A phenylalanine sat on a strand in the middle of this site, with hydrophobic neighbours around it and acidic loops nearby. The target was the archaeal large ribosomal subunit protein eL31, and the binder was a 116-residue nanobody.

Target: MADDELQLERIYTIPLRKLYRVPRTRRAPVAMRIVEDFLVRHMKPERDGVAVRTAAEARKGKSEERALFIDPPVNEAIWARGIEKPPSRIRVRALKFEDGSVVVHLAE

Starting nanobody: QLQLVESGGGLVQAGGSMRLSCAASGTISLYFMGWHRQAPGKQRELVAKIRPFKGKYDDSVKGRFTISRDNTKNTVYLQMNSLKVEDTAVYYCAARDYTSKEWAYWGQGTQVTVSS

The two are predicted to dock like this:
Amino acid sequence: MADDELQLERIYTIPLRKLYRVPRTRRAPVAMRIVEDFLVRHMKPERDGVAVRTAAEARKGKSEERALFIDPPVNEAIWARGIEKPPSRIRVRALKFEDGSVVVHLAE
Amino acid sequence: QLQLVESGGGLVQAGGSMRLSCAASGTISLYFMGWHRQAPGKQRELVAKIRPFKGKYDDSVKGRFTISRDNTKNTVYLQMNSLKVEDTAVYYCAARDYTSKEWAYWGQGTQVTVSS
């Protein structure tokens, strides 16, 4: 049985300052998009050997087939004070495996 | 310290199916989770493993066994179909950190017996 070894591990502090321009009622959803876009750009997740170009592409399919998997605690941290008050930054641990898929955990 | 508890083993006729469960005391998304088995007189062997969302299998069980996980319950499952007498063993749930080659956490094991 071939191992699916860890290829790359990175810890990022993702700034969310772009939210200053976003209406209060959309800030938490937009914060999640910022996090996803950042991880696509920096970790370059792949599906079937082909790099995904957008966060939408990264989320396609069942969770077991996704190029980018963001652990629920990341979303919970963004929403913790409600839709209008996401944190100004969020720290995550991103893990890329030999198949090109990326798993992301909250790093506090 | 991640604690693992297996359940679901027992006696089943050849050709039958059985589902094993492994309940973890904490978040399992940080680990490879795996099922190992040990038949009498044989060495323990890895049967299936899963990252957060993709399973890998030993050739002897491909197409018959499916590993899966439920992140909300921190539980891992092994669905075993088309069971053979050769599948008789003690089945162990184990966890390995993504950065380690060693399975560091183990359950107590559950007996699976396949009768002809």
């Amino acid at each position: 049985m071939a191992d699916d070894e860890l290829q790359l591990e990175r810890i990022y502090t993702i700034p969310l300052r772009k939210l200053y321009r976003v209406p209060r009622t959309r800030r938490a959803p937009v914060a999640m998009r910022i996090v996803e876009d950042f991880l696509v750009r920096h970790m370059k997740p792949e599906r079937d050997g082909v790099a995904v170009r957008t966060a939408a592409e990264a989320r396609k399919g069942k969770s077991e087939e996704r190029a980018l998997f963001i652990d629920p605690p990341v979303n919970e941290a963004i929403w913790a004070r409600g839709i209008e008050k996401p944190p100004s930054r969020i720290r995550v641990r991103a893990l890329k495996f030999e198949d090109g898929s990326v798993v992301v955990h909250l790093a506090e | 310290q991640l604690q693992l508890v297996e359940s679901g083993g027992g006696l089943v006729q050849a050709g039958g199916s059985m589902r094993l469960s492994c309940a973890a005391s904490g978040t399992i998304s940080l680990y490879f989770m795996g099922w190992h088995r040990q038949a009498p007189g044989k060495q323990r062997e890895l049967v299936a493993k899963i990252r957060p969302f993709k399973g890998k299998y030993d050739d002897s069980v491909k197409g018959r066994f499916t590993i899966s996980r439920d992140n909300t319950k921190n539980t891992v499952y092994l669905q075993m179909n088309s069971l053979k007498v050769e599948d008789t063993a003690v089945y162990y749930c184990a966890a390995r950190d993504y950065t380690s080659k060693e399975w560091a956490y183990w359950g107590q094991g559950t007996q699976v017996t396949v009768s002809s």

All structures and binding outcomes here were predicted by computer, and none was measured. Numbering runs sequentially along each chain, without an antibody scheme, and every mutation is in the binder.

## Variant 1: F32E

Phe32 in CDR1 rested against the target's Phe97. Incorporating F32E was predicted to leave affinity about the same, so the starting design remained the incumbent, the best so far. Glu32 found no steady partner and the binder lost its salt bridge to the target's Glu5, but new CDR3 contacts with the target's His105 and Leu6 may have compensated.

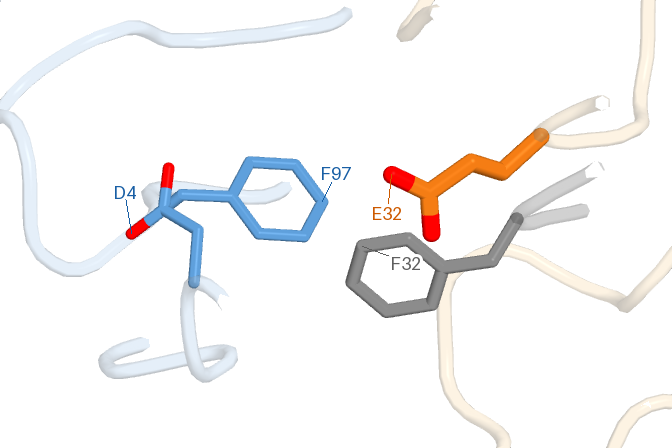
F32E near Asp4 and Phe97, with the old side chain gray, the new one orange and target residues blue. Throughout, dashed lines are the polar contacts of just the one model drawn; the text follows the consensus of the predictions, so the two can differ.

## Variant 2: R96L

Arg96 in CDR3 formed a salt bridge with the target's Glu5. Compared with the incumbent, R96L produced looser predicted binding. The complex could not be modelled reliably, though removing a positive charge beside the target's acidic N-terminus was a plausible cause.

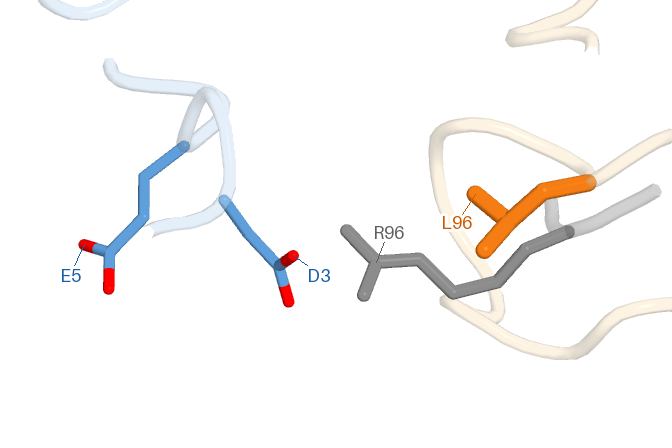
R96L beside the target's Asp3 and Glu5.

## Variant 3: K49Q, F53L, R96V

In CDR2, Lys49 touched the target's Met1 and paired with its Asp3, while Phe53 lay against its Ser63, Glu64 and Phe69. Mutating both, along with the Glu5 partner Arg96, led to a predicted affinity loss. No trustworthy pose emerged. Losing two salt bridges could explain that, but the three effects could not be separated.

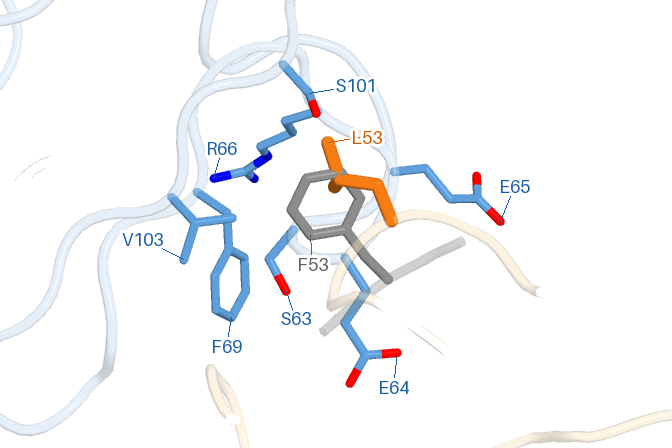
F53L among the target's Ser63, Glu64 and Phe69.

## Variant 4: S29T

Ser29 in CDR1 hydrogen-bonded to the target's Asp71. Applied to this binder, S29T was predicted to benefit binding, and it was carried forward. Thr29 kept the hydrogen bond and also packed against the target's Phe69. Threonine adds a methyl group while retaining the hydroxyl, which probably suited a spot between a carboxylate and an aromatic ring.

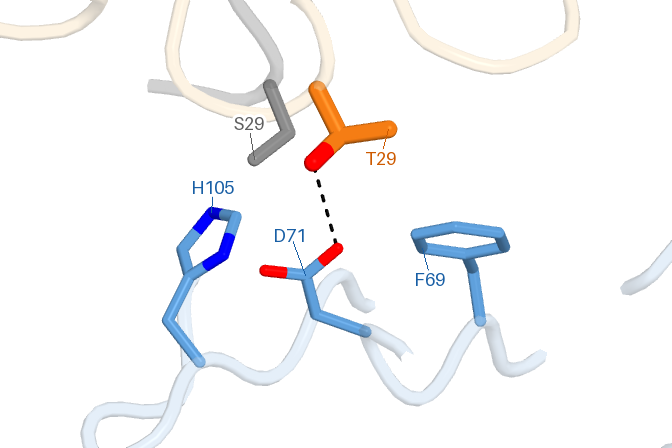
S29T with the target's Phe69, Asp71 and His105.

## Variant 5: Y98L

Tyr98 in CDR3 covered the target's strand residues Leu95 and Phe97. The expected effect of Y98L on affinity was negligible, and the incumbent stayed. Leu98 reached the same pair, suggesting that this patch needed hydrophobic cover but had no special use for a ring or hydroxyl.

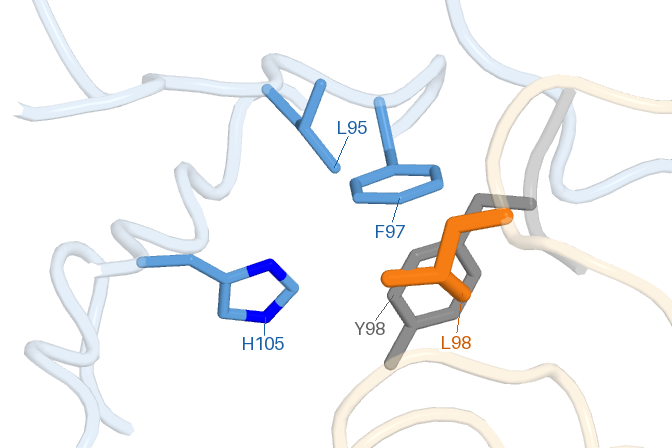
Y98L with the target's Leu95, Phe97 and His105.

## Variant 6: K49V

In the incumbent, Lys49 lay against the target's Met1 and formed salt bridges with its Asp3 and Glu5. The K49V variant's predicted affinity decreased. Val49 only grazed Met1. A short, neutral side chain could not pair with the acids, and a new bridge from the binder's Lys56 to the target's Asp4 apparently fell short as a replacement.

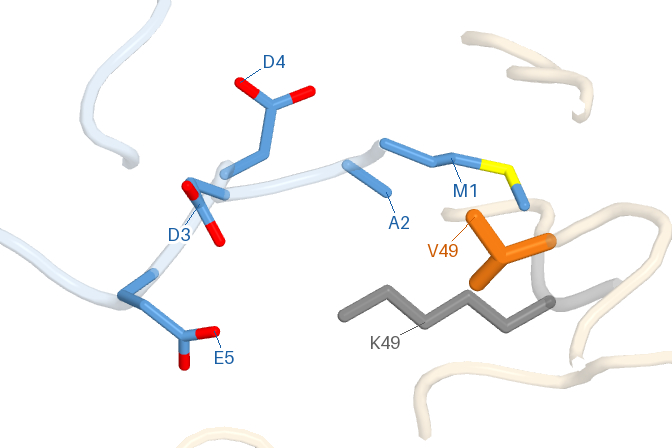
K49V beside the target's Met1 through Glu5.

## Variant 7: P52Y, Y57N, R96L

Pro52 in CDR2 sat on the target's Phe69 and Val103, Tyr57 brushed its Met1, and Arg96 paired with its Glu5. Incorporating all three mutations was predicted to reduce affinity. Tyr52 kept proline's partners, Asn57 had no stable contact, and Leu96 only skimmed the target's Asp3. Glu5 lost its bridges to both Arg96 and Lys49 of the binder. R96L had already hurt alone, making it a likely contributor.

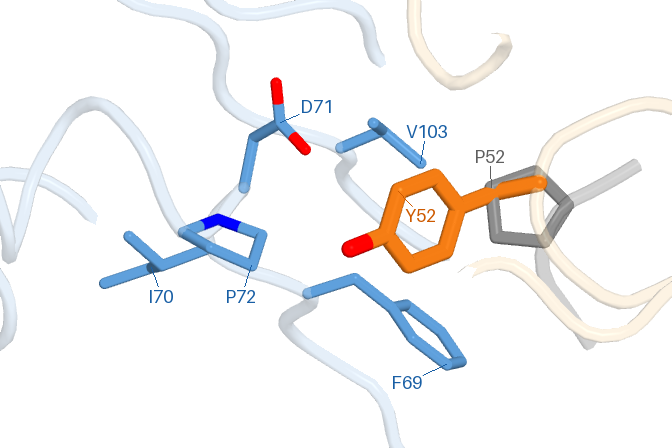
P52Y near the target's Phe69, Asp71 and Val103.

## Variant 8: L30I, R51K, Y57F

Leu30 in CDR1 touched the target's His105, and Tyr57 just reached its Met1. Arg51 in CDR2 bridged the target's Asp4 and Asp99, leaned on its Phe97 and hydrogen-bonded to its Ser101. Against the incumbent, these mutations produced far looser predicted binding. Each looked conservative on paper, yet together they left no dependable pose from which to identify a cause.

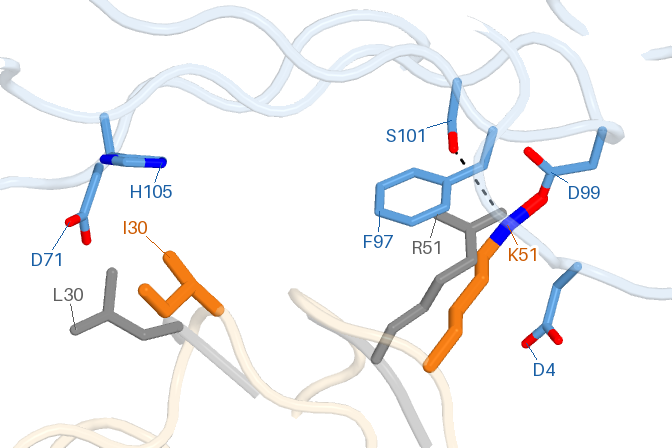
R51K and L30I with the target's Asp4, Phe97, Asp99 and His105.

## Variant 9: L30H, F53L, Y98L

Leu30 contacted the target's His105, Phe53 its Ser63, Glu64 and Phe69, and Tyr98 its Leu95 and Phe97. This variant gave a large predicted affinity gain, and all three mutations entered the incumbent.

His30 and Leu98 kept their predecessors' partners. Leu53 retained Phe69 but traded the helix residues for the target's Arg66, Leu68 and Ser101, while the binder's Thr99 picked up Leu95. Leucine may have fitted closer to the strands than the larger ring could. Since Y98L alone had been neutral, positions 30 and 53 were the likelier sources of the gain, although neither was isolated and F53L had also appeared in a losing combination.

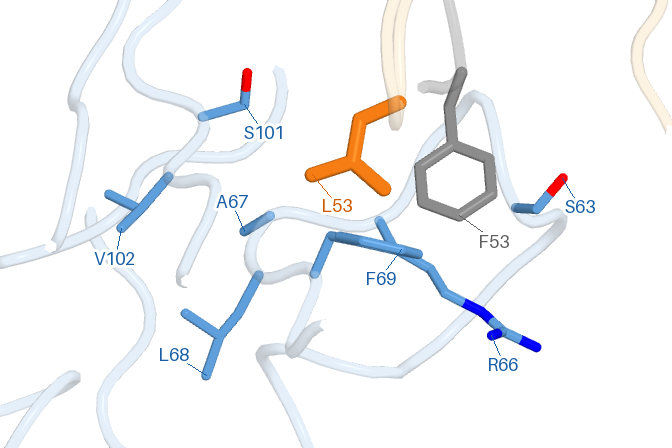
F53L among the target's Arg66, Leu68, Phe69 and Ser101.

## Variant 10: H30N

His30 now lay against the target's His105. H30N was predicted to be strongly detrimental to binding. There was no reliable pose to inspect. Asparagine can mimic some of histidine's hydrogen bonding, so the missing ingredient may have been the size and shape of the imidazole ring.

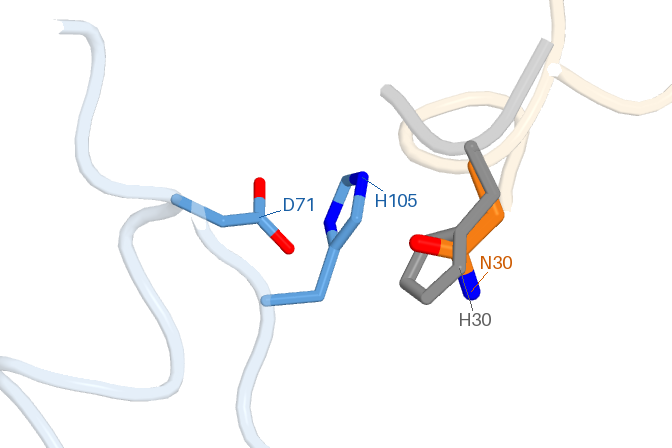
H30N beside the target's Asp71 and His105.

## Variant 11: R51N

Arg51 still engaged the target's Asp4, Asp99, Phe97 and Ser101. Essentially no effect on affinity was expected from R51N, and the incumbent kept arginine. Asn51 made only glancing contact with Phe97 and Ser101, but the binder's Lys49 took up Asp4 and its Lys56 took up Asp99. The neighbouring lysines seemingly covered for the lost charge, so even a well-connected residue could be replaceable.

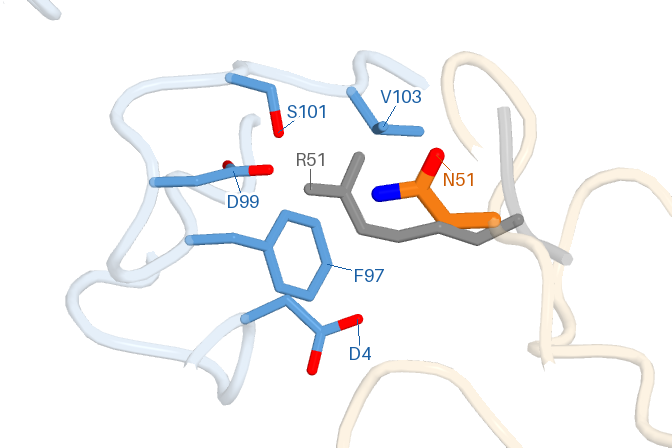
R51N with the target's Asp4, Phe97, Asp99 and Ser101.

## Variant 12: F32L

Phe32 packed against the target's Asp4 and Phe97 in this incumbent. The F32L variant's computed affinity fell sharply. Leu32 held no lasting contact, and the binder's Leu53 came away from the target's Leu68. Lost ring packing was not a complete explanation, because F32E had been tolerated in the starting design. Either the replacement residue mattered or the revised interface depended more on Phe32.

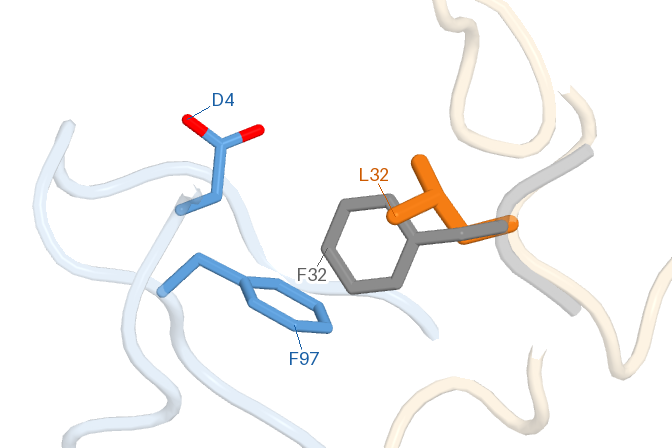
F32L near the target's Asp4 and Phe97.

## Variant 13: K54R

Lys54 in CDR2 formed a salt bridge with the target's Asp99. Incorporating K54R was predicted to boost affinity, and this variant became the incumbent. Arg54 kept the bridge, packed against Asp99 and hydrogen-bonded to the backbone of the target's Glu64 and Arg66. Its broad guanidinium group can donate in several directions, which probably let it hold two target segments at once.

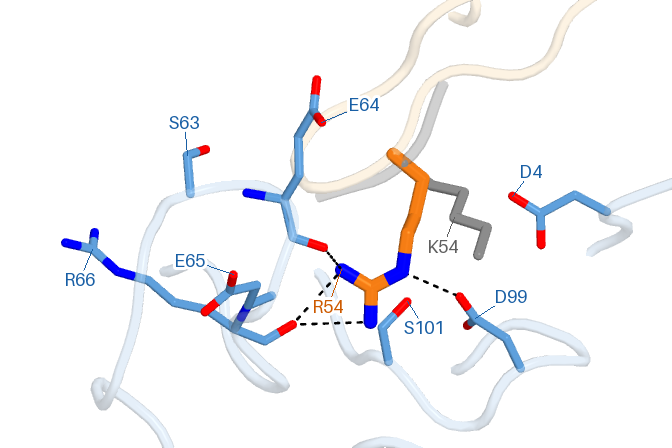
K54R with the target's Glu64, Arg66 and Asp99.

## Variant 14: K56Y, R96Y, T99R

Lys56 in CDR2 lay along the target's Met1 and Asp4. In CDR3, Arg96 paired with the target's Glu5, and Thr99 touched its Leu6 and Leu95. Relative to the incumbent, the three mutations produced much looser modelled binding. No convincing pose was found. Removing two cations near the acidic N-terminus and putting one beside two leucines could each have contributed.

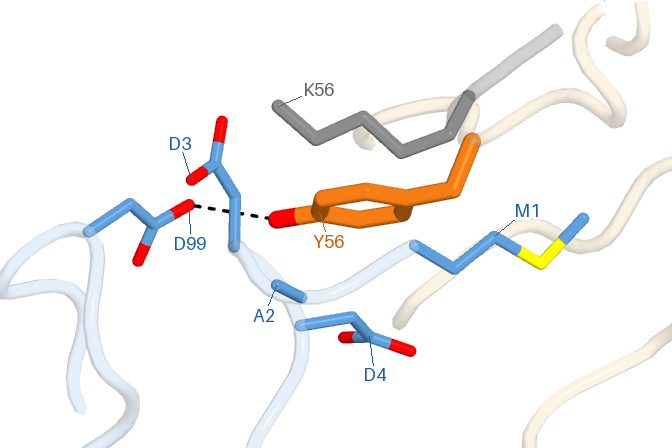
K56Y near the target's Met1, Asp4 and Asp99.

## Variant 15: P52R, L53S, Y57L

Pro52 covered the target's Phe69 and Val103, Leu53 met its Arg66, Leu68 and Phe69, and Tyr57 grazed its Met1. The variant showed a large predicted affinity loss.

The binder shifted, with Arg52 reaching the backbone of the target's Glu64 and Arg66, while Ser53 and Leu57 made only marginal contact. The binder's Thr29 lost the target's Phe69 and Asp71, along with a backbone hydrogen bond to its His105. The new polar contacts apparently could not replace those anchors and the hydrophobic packing of CDR2.

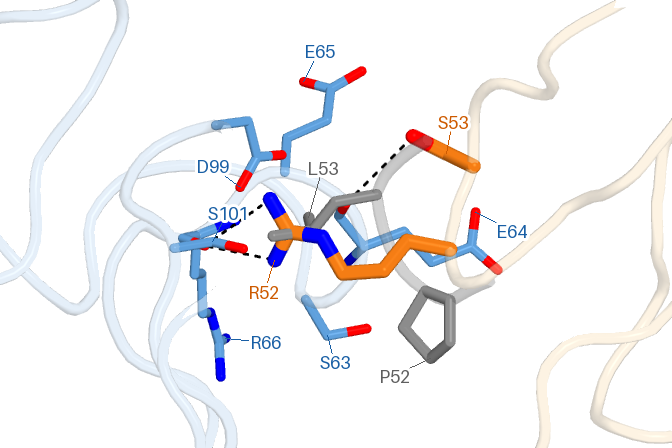
P52R and L53S near the target's Glu64, Glu65 and Arg66, with the old binder laid onto the new pose.

## Variant 16: P52E, R54T, L98Y

Pro52 sat on the target's Phe69 and Val103, Arg54 linked its Asp99, Glu64 and Arg66, and Leu98 covered its Leu95 and Phe97. Together, these mutations were predicted to be highly detrimental. Glu52 and Tyr98 kept the old packing, and Glu52 added a hydrogen bond to the target's His105. However, Thr54 retained only the Glu64 backbone bond, and the binder's Thr29 again lost its contacts. Either loss could have mattered.

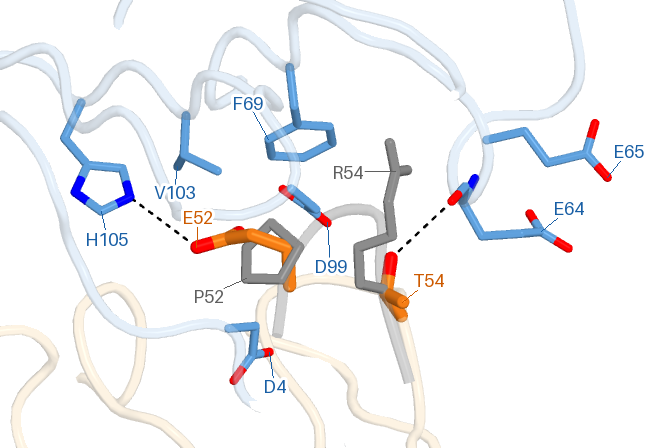
R54T and P52E with the target's Glu64, Phe69, Asp99 and His105.

## Variant 17: T99L

Thr99 nestled against the target's Leu6 and Leu95. The expected effect of T99L on affinity was severely detrimental. Leu99 merely brushed those residues and the target's Glu9. Extra hydrophobic bulk brought poorer packing, suggesting that this spot suited a compact side chain.

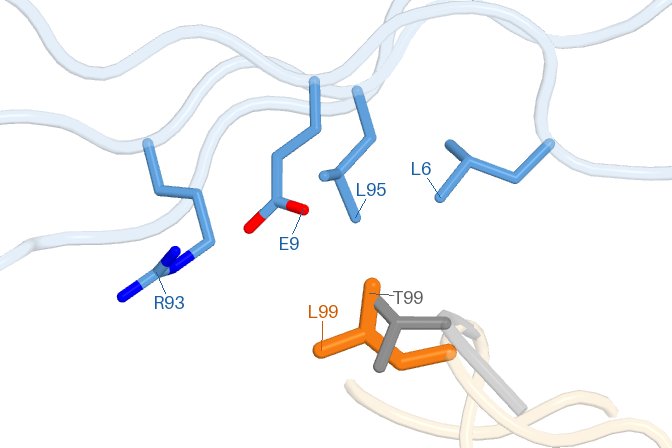
T99L among the target's Leu6, Glu9 and Leu95.

## Variant 18: H30Y

His30 rested on the target's His105. The H30Y variant's predicted affinity dropped steeply. Tyr30 kept that contact and added a hydrogen bond to the backbone of the target's Leu106, but neighbouring Thr29 lost its hold on the target's Phe69, Asp71 and His105. The longer side chain may have pushed CDR1 out of place. Taken with H30N, this pointed to a narrow tolerance for shape.

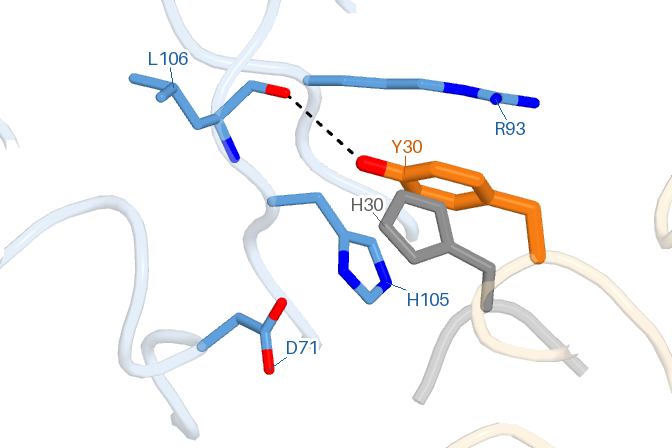
H30Y with the target's Asp71, His105 and Leu106.

## Variant 19: L98D

Leu98 lay across the target's Leu95 and Phe97. Incorporating L98D was predicted to reduce affinity greatly. The binder could not be placed with confidence. Leucine and tyrosine had both served here, whereas aspartate would probably pay to shed water against a greasy patch while covering little of it.

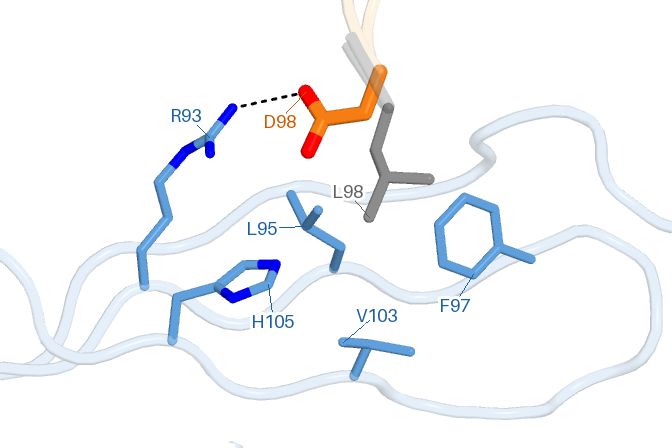
L98D near the target's Leu95, Phe97 and Val103.

## The final design and what the target wanted

The best design was variant 13, which carried S29T, L30H, F53L, K54R and Y98L. Its predicted binding was far better than the starting design's, and its interface was modelled with confidence.

Final nanobody: QLQLVESGGGLVQAGGSMRLSCAASGTITHYFMGWHRQAPGKQRELVAKIRPLRGKYDDSVKGRFTISRDNTKNTVYLQMNSLKVEDTAVYYCAARDLTSKEWAYWGQGTQVTVSS

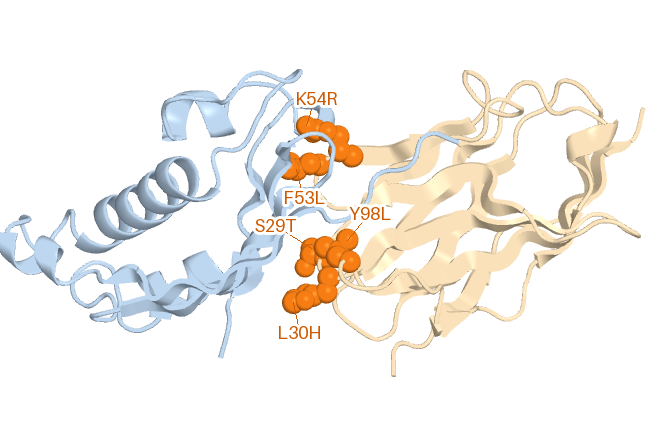
The whole final complex, with the target pale blue, the binder pale orange and side chains that differ from the start as orange spheres.

The predictions favored close-fitting hydrophobic cover over the target's strands. The binder's Pro52 and Leu53 supplied it around the target's Phe69, while leucine or tyrosine at position 98 covered the target's Leu95 and Phe97. In the later designs, phenylalanine was preferred to leucine at binder position 32, as was compact threonine at 99. CDR1 did best with threonine at 29, offering both packing and a hydroxyl for the target's Asp71, and histidine at 30 against the target's His105.

Around that core, the predictions favored positive charge: the binder's Lys49 and Arg96 facing the acidic N-terminus, and Arg54 reaching both the target's Asp99 and nearby backbone. The binder's Arg51 appeared replaceable when neighbouring lysines could step in. The changes to avoid were neutralizing position 49 or 96, putting an acid at 98, and adding contacts at the expense of Thr29's grip on the target.